Biochemist: A lone tyrosine sits among the acidic and nonpolar side chains on a helical face of our target, a Rhizobium histidine kinase.

The target sequence is: MSEARIMSEENNSAHLSALAILEVRFPDEVMRVQQLIKIDETFRSMCEDLAAAVETLTHVDRLPESVRETRRQEYADLVDALVNEIHDAIRRSNVVVLRRPADRPKS

The starting nanobody is: QLQLVESGGGLVQAGGSLRLSCTASGSAYLGGWFRQGPGKEREFVAYISWIRGNTYYADSVKGRFTISRDNAKNTLYLQMNSLKSEDTAVYYCAAIRLRRGFIIDVWGKGTRVTVSS

Folding the sequences together gives this model.
């Protein structure tokens, strides 16, 4: 099995994991997230980072008890920073879409 | 064994700048800066992903701090501009592994940054 195929399968799973996380945090943006994952390489990479950080957080219980809560908080803070950057990216794309002249206004 | 060495800390006036460095003595995934202020718990400051180089910042430092990496020197940097008294802390670099659910948590001894008014 080629390394490229293995990486592609991991990325697809990471994208699904990121979608699930972002649906909870920004339920009204799910369709835009799906679109951005398809077309924007930087956005896909941010979603992959988010999925990796959350995966790491789900394994924090494997750590020695003396560091477990400190590490949990550190990774939770990282996840929040990643979510905030993704949200900013979503907002920037919405501004670009909203600036097009409307041939058929929806409201 | 793996050792992380932070450097570049010191005393600086508010509004000033400082550049921190972290060098690993062996194979490590260097990606994060954390800090611990007086009487506070350690908090996240900045992260750079190893493969793609995406950068992430705590809200309190966004726009003022820049994380970067020089892979040839195995060195992680934190450029700190527009420093404030609340940035006073011991700064730690960390090797953080975000993929495959495997954590290698190695910390340096830290470098002290003091921001005077």
């Amino acid at each position: 099995m080629s390394e490229a195929r293995i990486m592609s399968e991991e990325n697809n799973s990471a994208h699904l994991s990121a979608l699930a996380i972002l649906e909870v945090r920004f339920p009204d943006e799910v369709m835009r997230v799906q679109q951005l994952i398809k077309i924007d390489e930087t956005f896909r990479s941010m979603c992959e980072d988010l999925a990796a950080a959350v995966e790491t957080l789900t394994h924090v219980d494997r750590l020695p008890e003396s560091v477990r809560e400190t590490r949990r908080q550190e990774y939770a803070d990282l996840v929040d920073a990643l979510v905030n950057e993704i949200h900013d990216a979503i907002r920037r794309s919405n501004v670009v879409v909203l600036r097009r002249p409307a041939d058929r206004p929806k409201s | 064994q793996l050792q992380l060495v932070e450097s570049g800390g010191g005393l600086v006036q508010a509004g000033g700048s400082l550049r921190l460095s972290c060098t690993a003595s062996g194979s490590a995934y260097l990606g994060g800066w954390f800090r611990q202020g007086p009487g506070k718990e350690r908090e996240f400051v900045a992260y750079i992903s190893w493969i793609r180089g995406n950068t992430y910042y705590a809200d309190s430092v966004k726009g003022r701090f820049t994380i970067s990496r020089d892979n040839a020197k195995n060195t992680l940097y934190l450029q700190m501009n527009s420093l404030k008294s609340e940035d006073t802390a011991v700064y730690y670099c960390a090797a953080i592994r975000l993929r495959r659910g495997f954590i290698i948590d190695v910390w340096g001894k830290g470098t002290r940054v003091t921001v005077s008014s």

Numbering runs sequentially along each chain, with no antibody scheme. How do they meet?

Structural biologist: Every structure and binding effect here is computed, not measured. That tyrosine, target Y75, touches binder I96, I103 and D105. Binder F44 and Y47 rest against target L78, while binder Y56 hydrogen-bonds to target D49 and lies against target L82 and E85.

Biochemist: The start is our working design. Is the variant with R52D and Y56M worse at binding?

Structural biologist: Yes, it's predicted to be far worse. Binder R52 touches target S45, and the variant has no reliable placement to compare. Aspartate may be repelled by this acidic surface, and methionine lacks the hydroxyl Y56 can offer target D49, but either swap could be responsible.

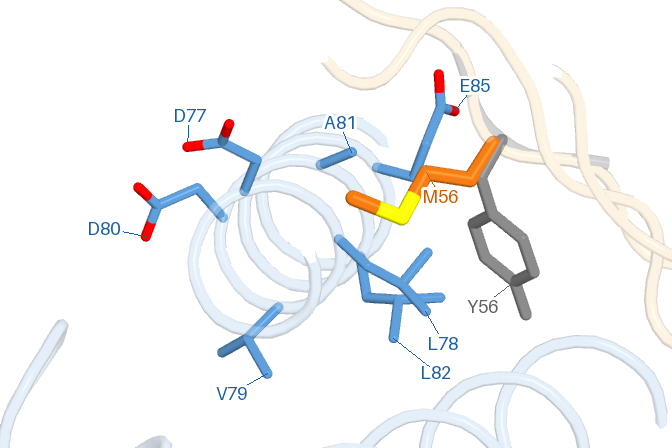
Y56M overlaid on the earlier pose near target L78, A81, L82 and E85, with the old side chain gray, the new one orange and target residues blue. In every panel, a dashed line is a polar contact in that particular model; only those that persist from model to model count as bonds in the text.

Biochemist: How does I103H compare with the working design?

Structural biologist: It probably underperforms by a wide margin. Binder I103 nestles against target T56 and Y75, and with histidine no convincing complex emerges. A polar ring presumably suits that patch less than a branched hydrocarbon does.

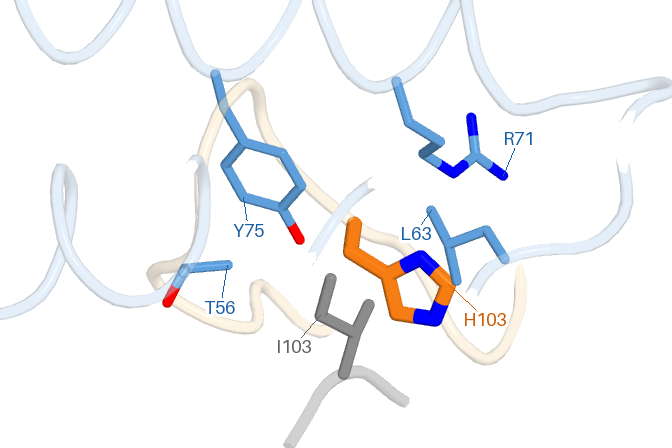
I103H overlaid on the earlier pose, with target T56, L63, R71 and Y75.

Biochemist: Would R52L with I96W hurt the binder's grip?

Structural biologist: Yes, predicted binding weakens sharply. The original residues touch target S45 and Y75 respectively, and their replacements can't be placed with confidence. Tryptophan might crowd target Y75, though the pair doesn't isolate that.

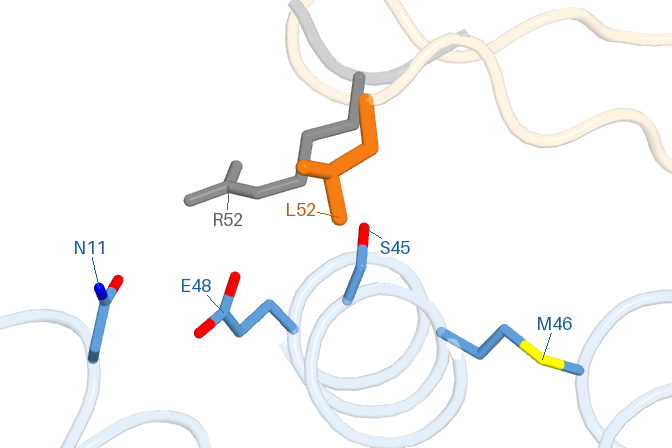
R52L overlaid on the earlier pose, with target S45, M46 and E48.

Biochemist: True or false: I103Q binds less tightly than the working design.

Structural biologist: True, far less tightly in the prediction, with no dependable pose. Glutamine is flexible, yet it fares as histidine does. That suggests the surface around target T56 and Y75 prefers a nonpolar partner.

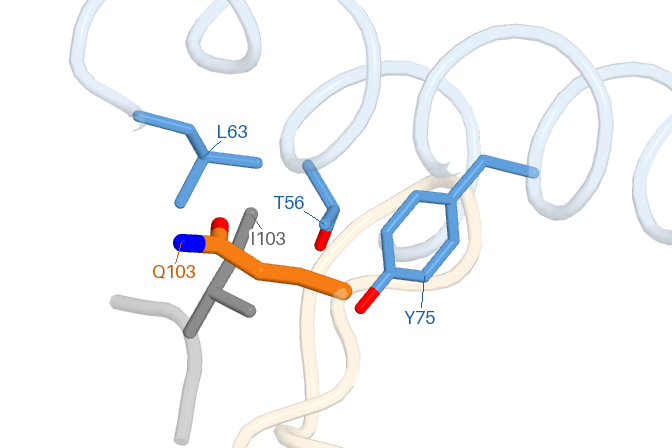
I103Q overlaid on the earlier pose, with target T56, L63 and Y75.

Biochemist: Any binding penalty from Y47S with L98G?

Structural biologist: Yes, a predicted penalty. Binder Y47 covers target L78, and binder L98 meets target A52. The new arrangement is uncertain, but both swaps remove bulk that probably shields those nonpolar residues from water.

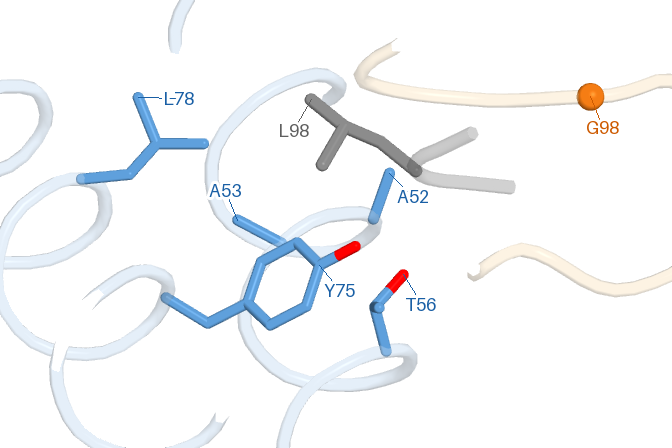
L98G overlaid on the earlier pose, with target A52, A53, T56 and L78.

Biochemist: Is the design with Y47D and R97K worse at binding?

Structural biologist: Yes, it's computed to be worse, and its pose is unresolved. Binder R97 hydrogen-bonds to target T56 through its backbone, which lysine could also do. I therefore suspect the charge replacing an aromatic ring beside target L78, though the swaps aren't separated.

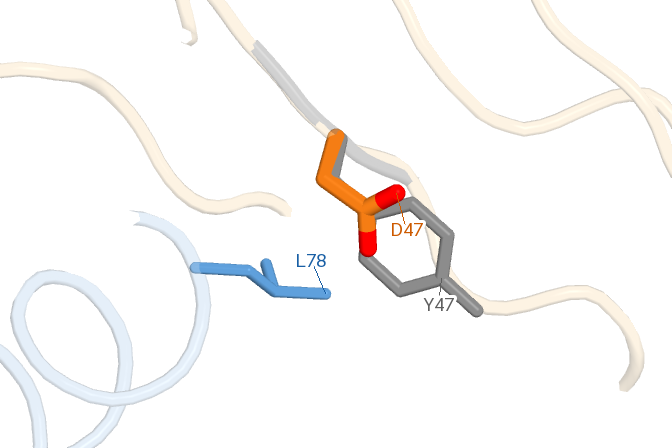
Y47D overlaid on the earlier pose, with target L78.

Biochemist: Evaluate R97E against the working design.

Structural biologist: It probably outperforms it, and by a lot. The backbone bond from binder R97 to target T56 goes, and E97 makes no lasting target contact, so its contacts don't explain the gain. An effect on loop shape is one possibility. R97E joins the working design.

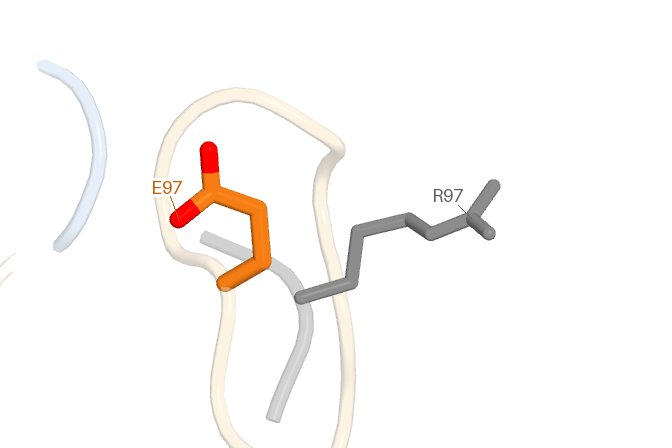
R97E, with no target residue close enough to draw.

Biochemist: Would adding Y56L and L98K hurt its grip?

Structural biologist: Yes, modelled binding is much weaker, with no trustworthy pose. In the working design, L98 now touches target A52, A53 and L78, and its backbone bonds to target T56. Lysine would bring charge into that mostly nonpolar patch, while leucine can't reproduce the bond from binder Y56 to target D49. Either could be costly.

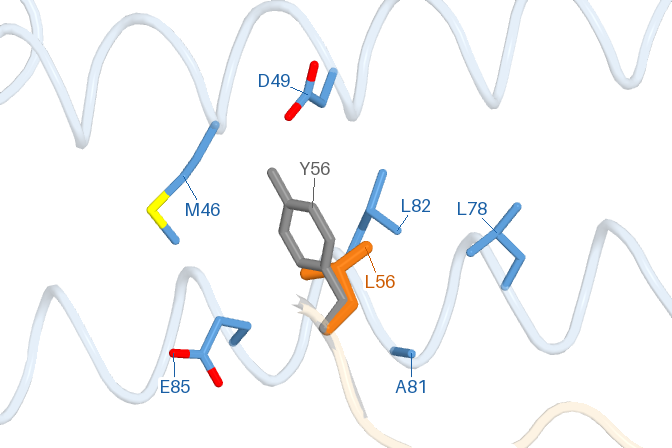
Y56L overlaid on the earlier pose, with target M46, D49, L82 and E85.

Biochemist: True or false: I51R with R99N binds less tightly.

Structural biologist: False; it's predicted to bind more tightly. Binder position 51 makes no steady target contact before or after. Binder R99 has salt bridges to target E48 and D49 and hydrogen bonds to target S45, whereas N99 simply rests on target A52. Elsewhere, binder I103 gains target V60, and binder L98 loses its backbone bond to target T56. The loop may sit better, but the contacts don't settle why. Both swaps carry forward.

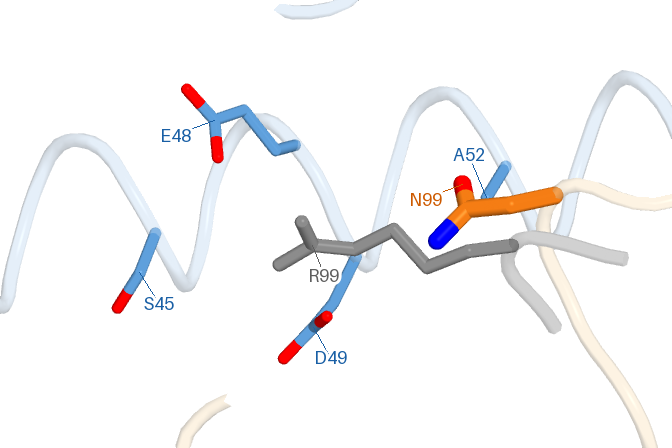
R99N, with target S45, E48, D49 and A52.

Biochemist: Any penalty from F102Y?

Structural biologist: None predicted, and no bonus either. Binder F102 only grazes target T56 and H59, and tyrosine brushes target H59 and R62. The added hydroxyl seems to have little to do at this edge, so F102 stays.

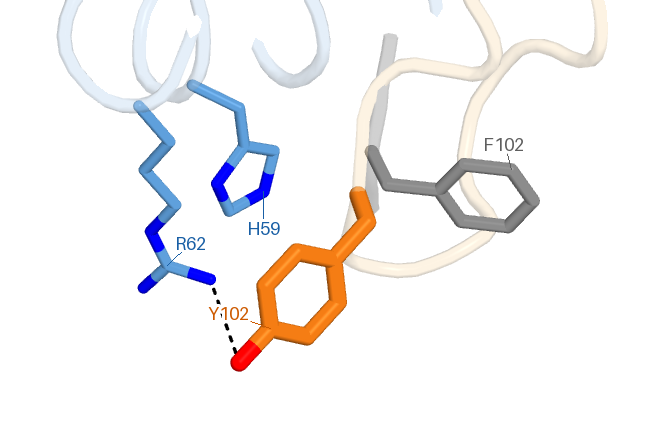
F102Y, with target H59 and R62.

Biochemist: Is the design with N99T and D105N worse at binding?

Structural biologist: Yes, far worse by prediction, and it can't be placed reliably. Binder N99 touches target A52, while binder D105 forms a salt bridge with target R71. Neutral asparagine would forfeit that charge pairing, although branched threonine at 99 could also strain the loop.

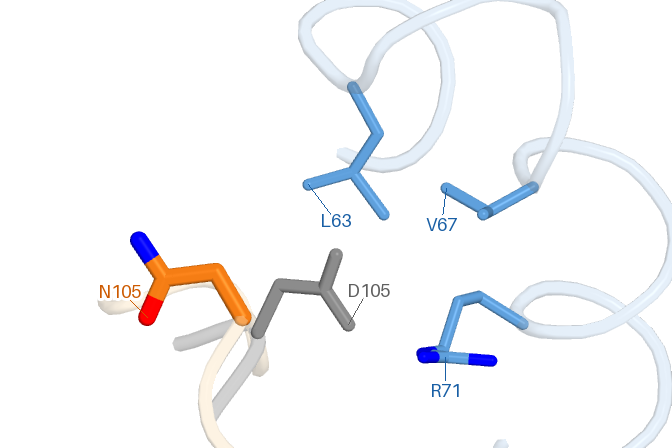
D105N overlaid on the earlier pose, with target L63, V67 and R71.

Biochemist: How does R52G affect the binder?

Structural biologist: It probably matches the working design. Binder R52 now lies against target E41 and S45, forming a salt bridge with E41. Glycine scarcely reaches S45, while binder Y56 picks up target A81. The bridge may be worth little, or its loss may be offset. We keep R52.

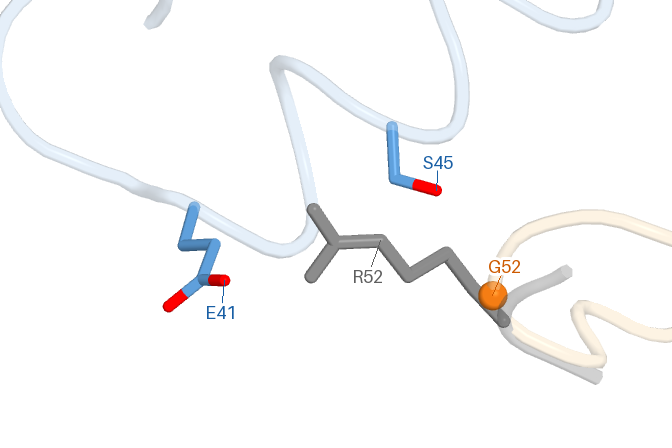
R52G, with target E41 and S45.

Biochemist: Would L98W with D105T hurt the grip?

Structural biologist: Yes, it's expected to weaken binding greatly, and no clear pose emerges. Binder L98 fits against target A52 and A53, where tryptophan may be too large. Threonine also removes the charge that pairs with target R71, so the blame can't be assigned.

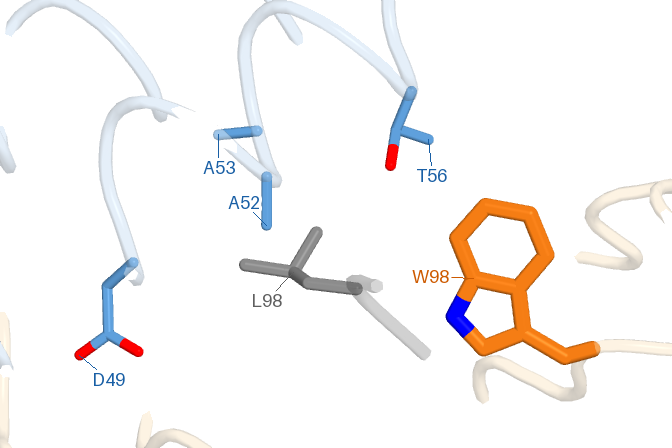
L98W overlaid on the earlier pose, with target D49, A52, A53 and T56.

Biochemist: True or false: L98G alone binds less tightly.

Structural biologist: True, it's modelled to bind less tightly. Glycine gives up leucine's hold on target A52 and A53. Binder N99 also leaves target A52, and binder I103 leaves target H59 and V60, despite gaining a backbone bond to target Y75. Leucine appears to seat its neighbours as well as itself.

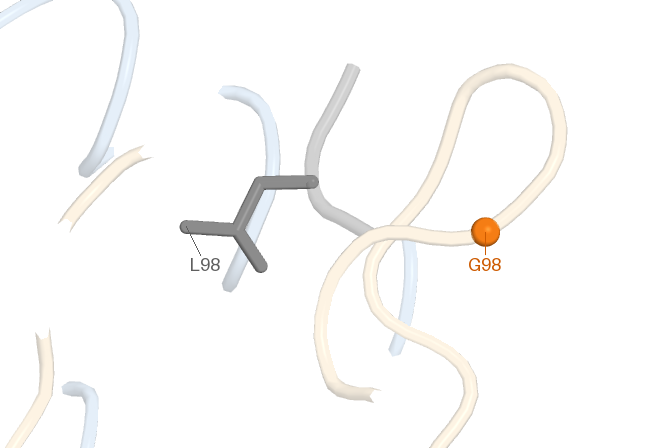
L98G, with the old binder overlaid on the new pose and no target residue close enough to draw.

Biochemist: Any binding penalty from R52Y with N99G?

Structural biologist: None; it's a predicted bonus. Binder Y52 keeps contact with target S45 and trades the bridge to target E41 for packing and a hydrogen bond with target E48. Where binder N99 merely touches target A52, G99 bonds to it backbone to backbone, and its backbone also bonds to target T56. Binder Y56 gains target A81. Glycine may let the loop approach more closely, but neither swap earns sole credit. Both enter the working design.

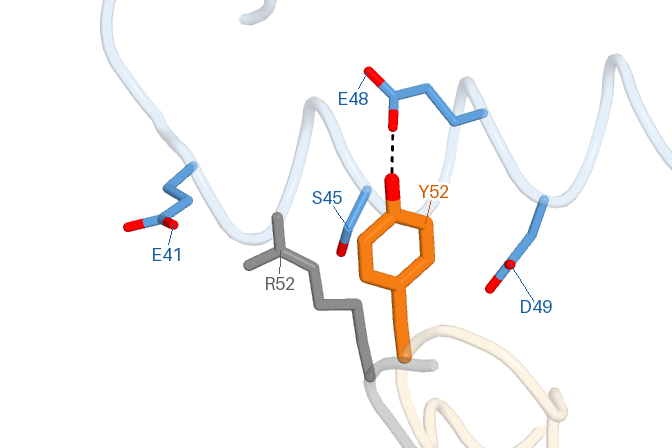
R52Y, with target E41, S45, E48 and D49.

Biochemist: Is the design with Y56M and I103N worse than that?

Structural biologist: Yes, predicted binding is far worse, with no credible placement. Binder Y56 now spans target M46, D49, A81, L82 and E85, and binder I103 spans target T56, H59, V60, L63 and Y75. Losing the ring at one site and adding polarity at the other could disturb both patches.

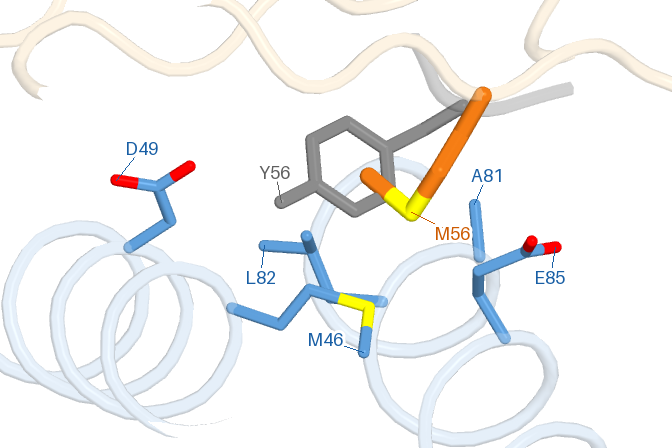
Y56M, with target M46, D49, A81, L82 and E85.

Biochemist: Evaluate Y52G with F102G.

Structural biologist: It probably underperforms the working design. Binder G52 loses tyrosine's packing and hydrogen bond with target E48 and only skims target S45, while binder Y56 loses target A81. Binder position 102 makes glancing contacts either way. The visible losses point toward Y52G, but glycine there costs little when it replaces arginine, and F102G might loosen its loop.

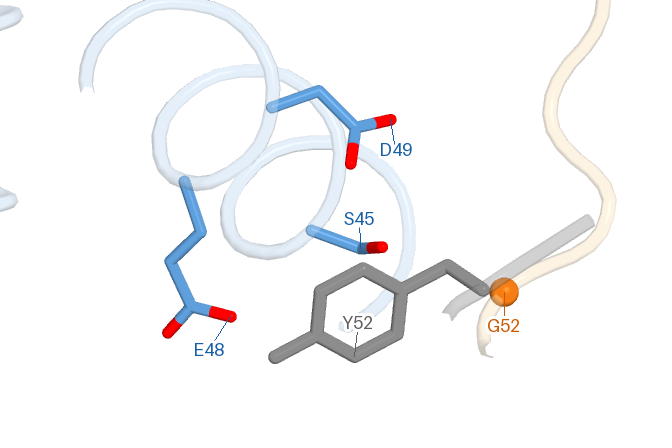
Y52G, with target S45, E48 and D49.

Biochemist: Would Y56K hurt the grip?

Structural biologist: Yes, computed binding falls steeply, and the pose becomes uncertain. Lysine might seem suited to target D49 and E85, but tyrosine both bonds to D49 and covers target M46, A81 and L82. Positive charge apparently can't replace that combination.

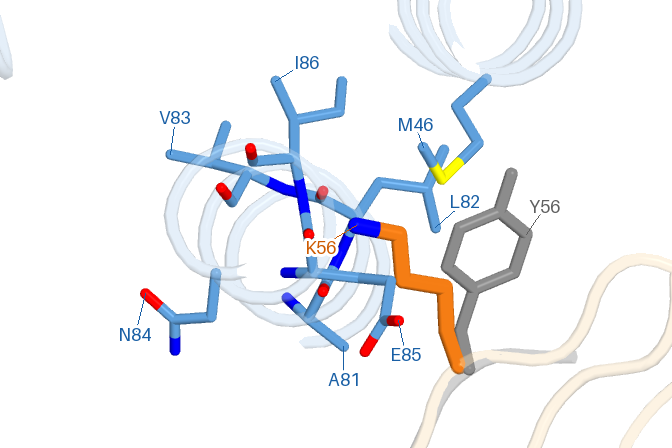
Y56K overlaid on the earlier pose, with target M46, A81, L82 and E85.

Biochemist: Which design comes out best overall?

Structural biologist: The one carrying I51R, R52Y, R97E and R99G. It's predicted to bind far better than the start, with a confidently modelled interface.

Its sequence is: QLQLVESGGGLVQAGGSLRLSCTASGSAYLGGWFRQGPGKEREFVAYISWRYGNTYYADSVKGRFTISRDNAKNTLYLQMNSLKSEDTAVYYCAAIELGRGFIIDVWGKGTRVTVSS

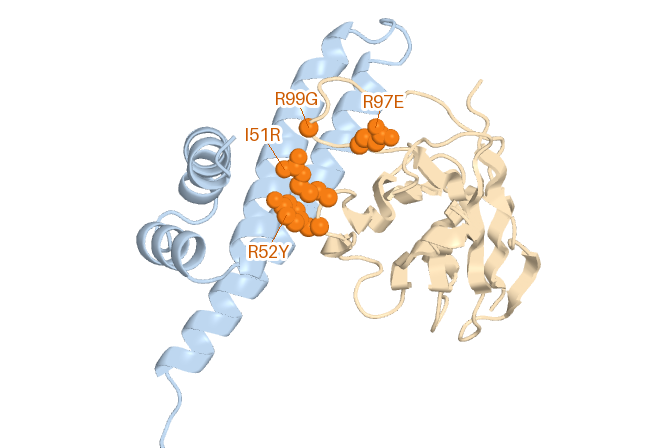
The whole final complex, with the target pale blue, the binder pale orange and side chains that differ from the start as orange spheres.

Biochemist: So what does this target want from a binder?

Structural biologist: The predictions favor nonpolar packing along its helices, supported by hydrogen bonds. Single swaps make the clearest case for three binder positions: tyrosine at 56, reaching target D49 and its nonpolar neighbours; leucine at 98, against target A52 and A53; and isoleucine at 103, beside target T56 and Y75. They also favor glutamate over arginine at 97, for reasons the contacts don't reveal.

Paired swaps give more tentative support to binder Y47 over target L78, binder D105 opposite target R71, binder Y52 beside target E48, and binder G99 bonding through its backbone. Binder R51 comes along without a demonstrated role.

The predictions argue against polar replacements at binder position 103, stripping the side chain from 98 or giving up the ring at 56, and, less certainly, against charge or extra bulk at 98 and neutralizing 105. Nor do they reward positive charge simply because the target is acidic: close fit appears to matter more.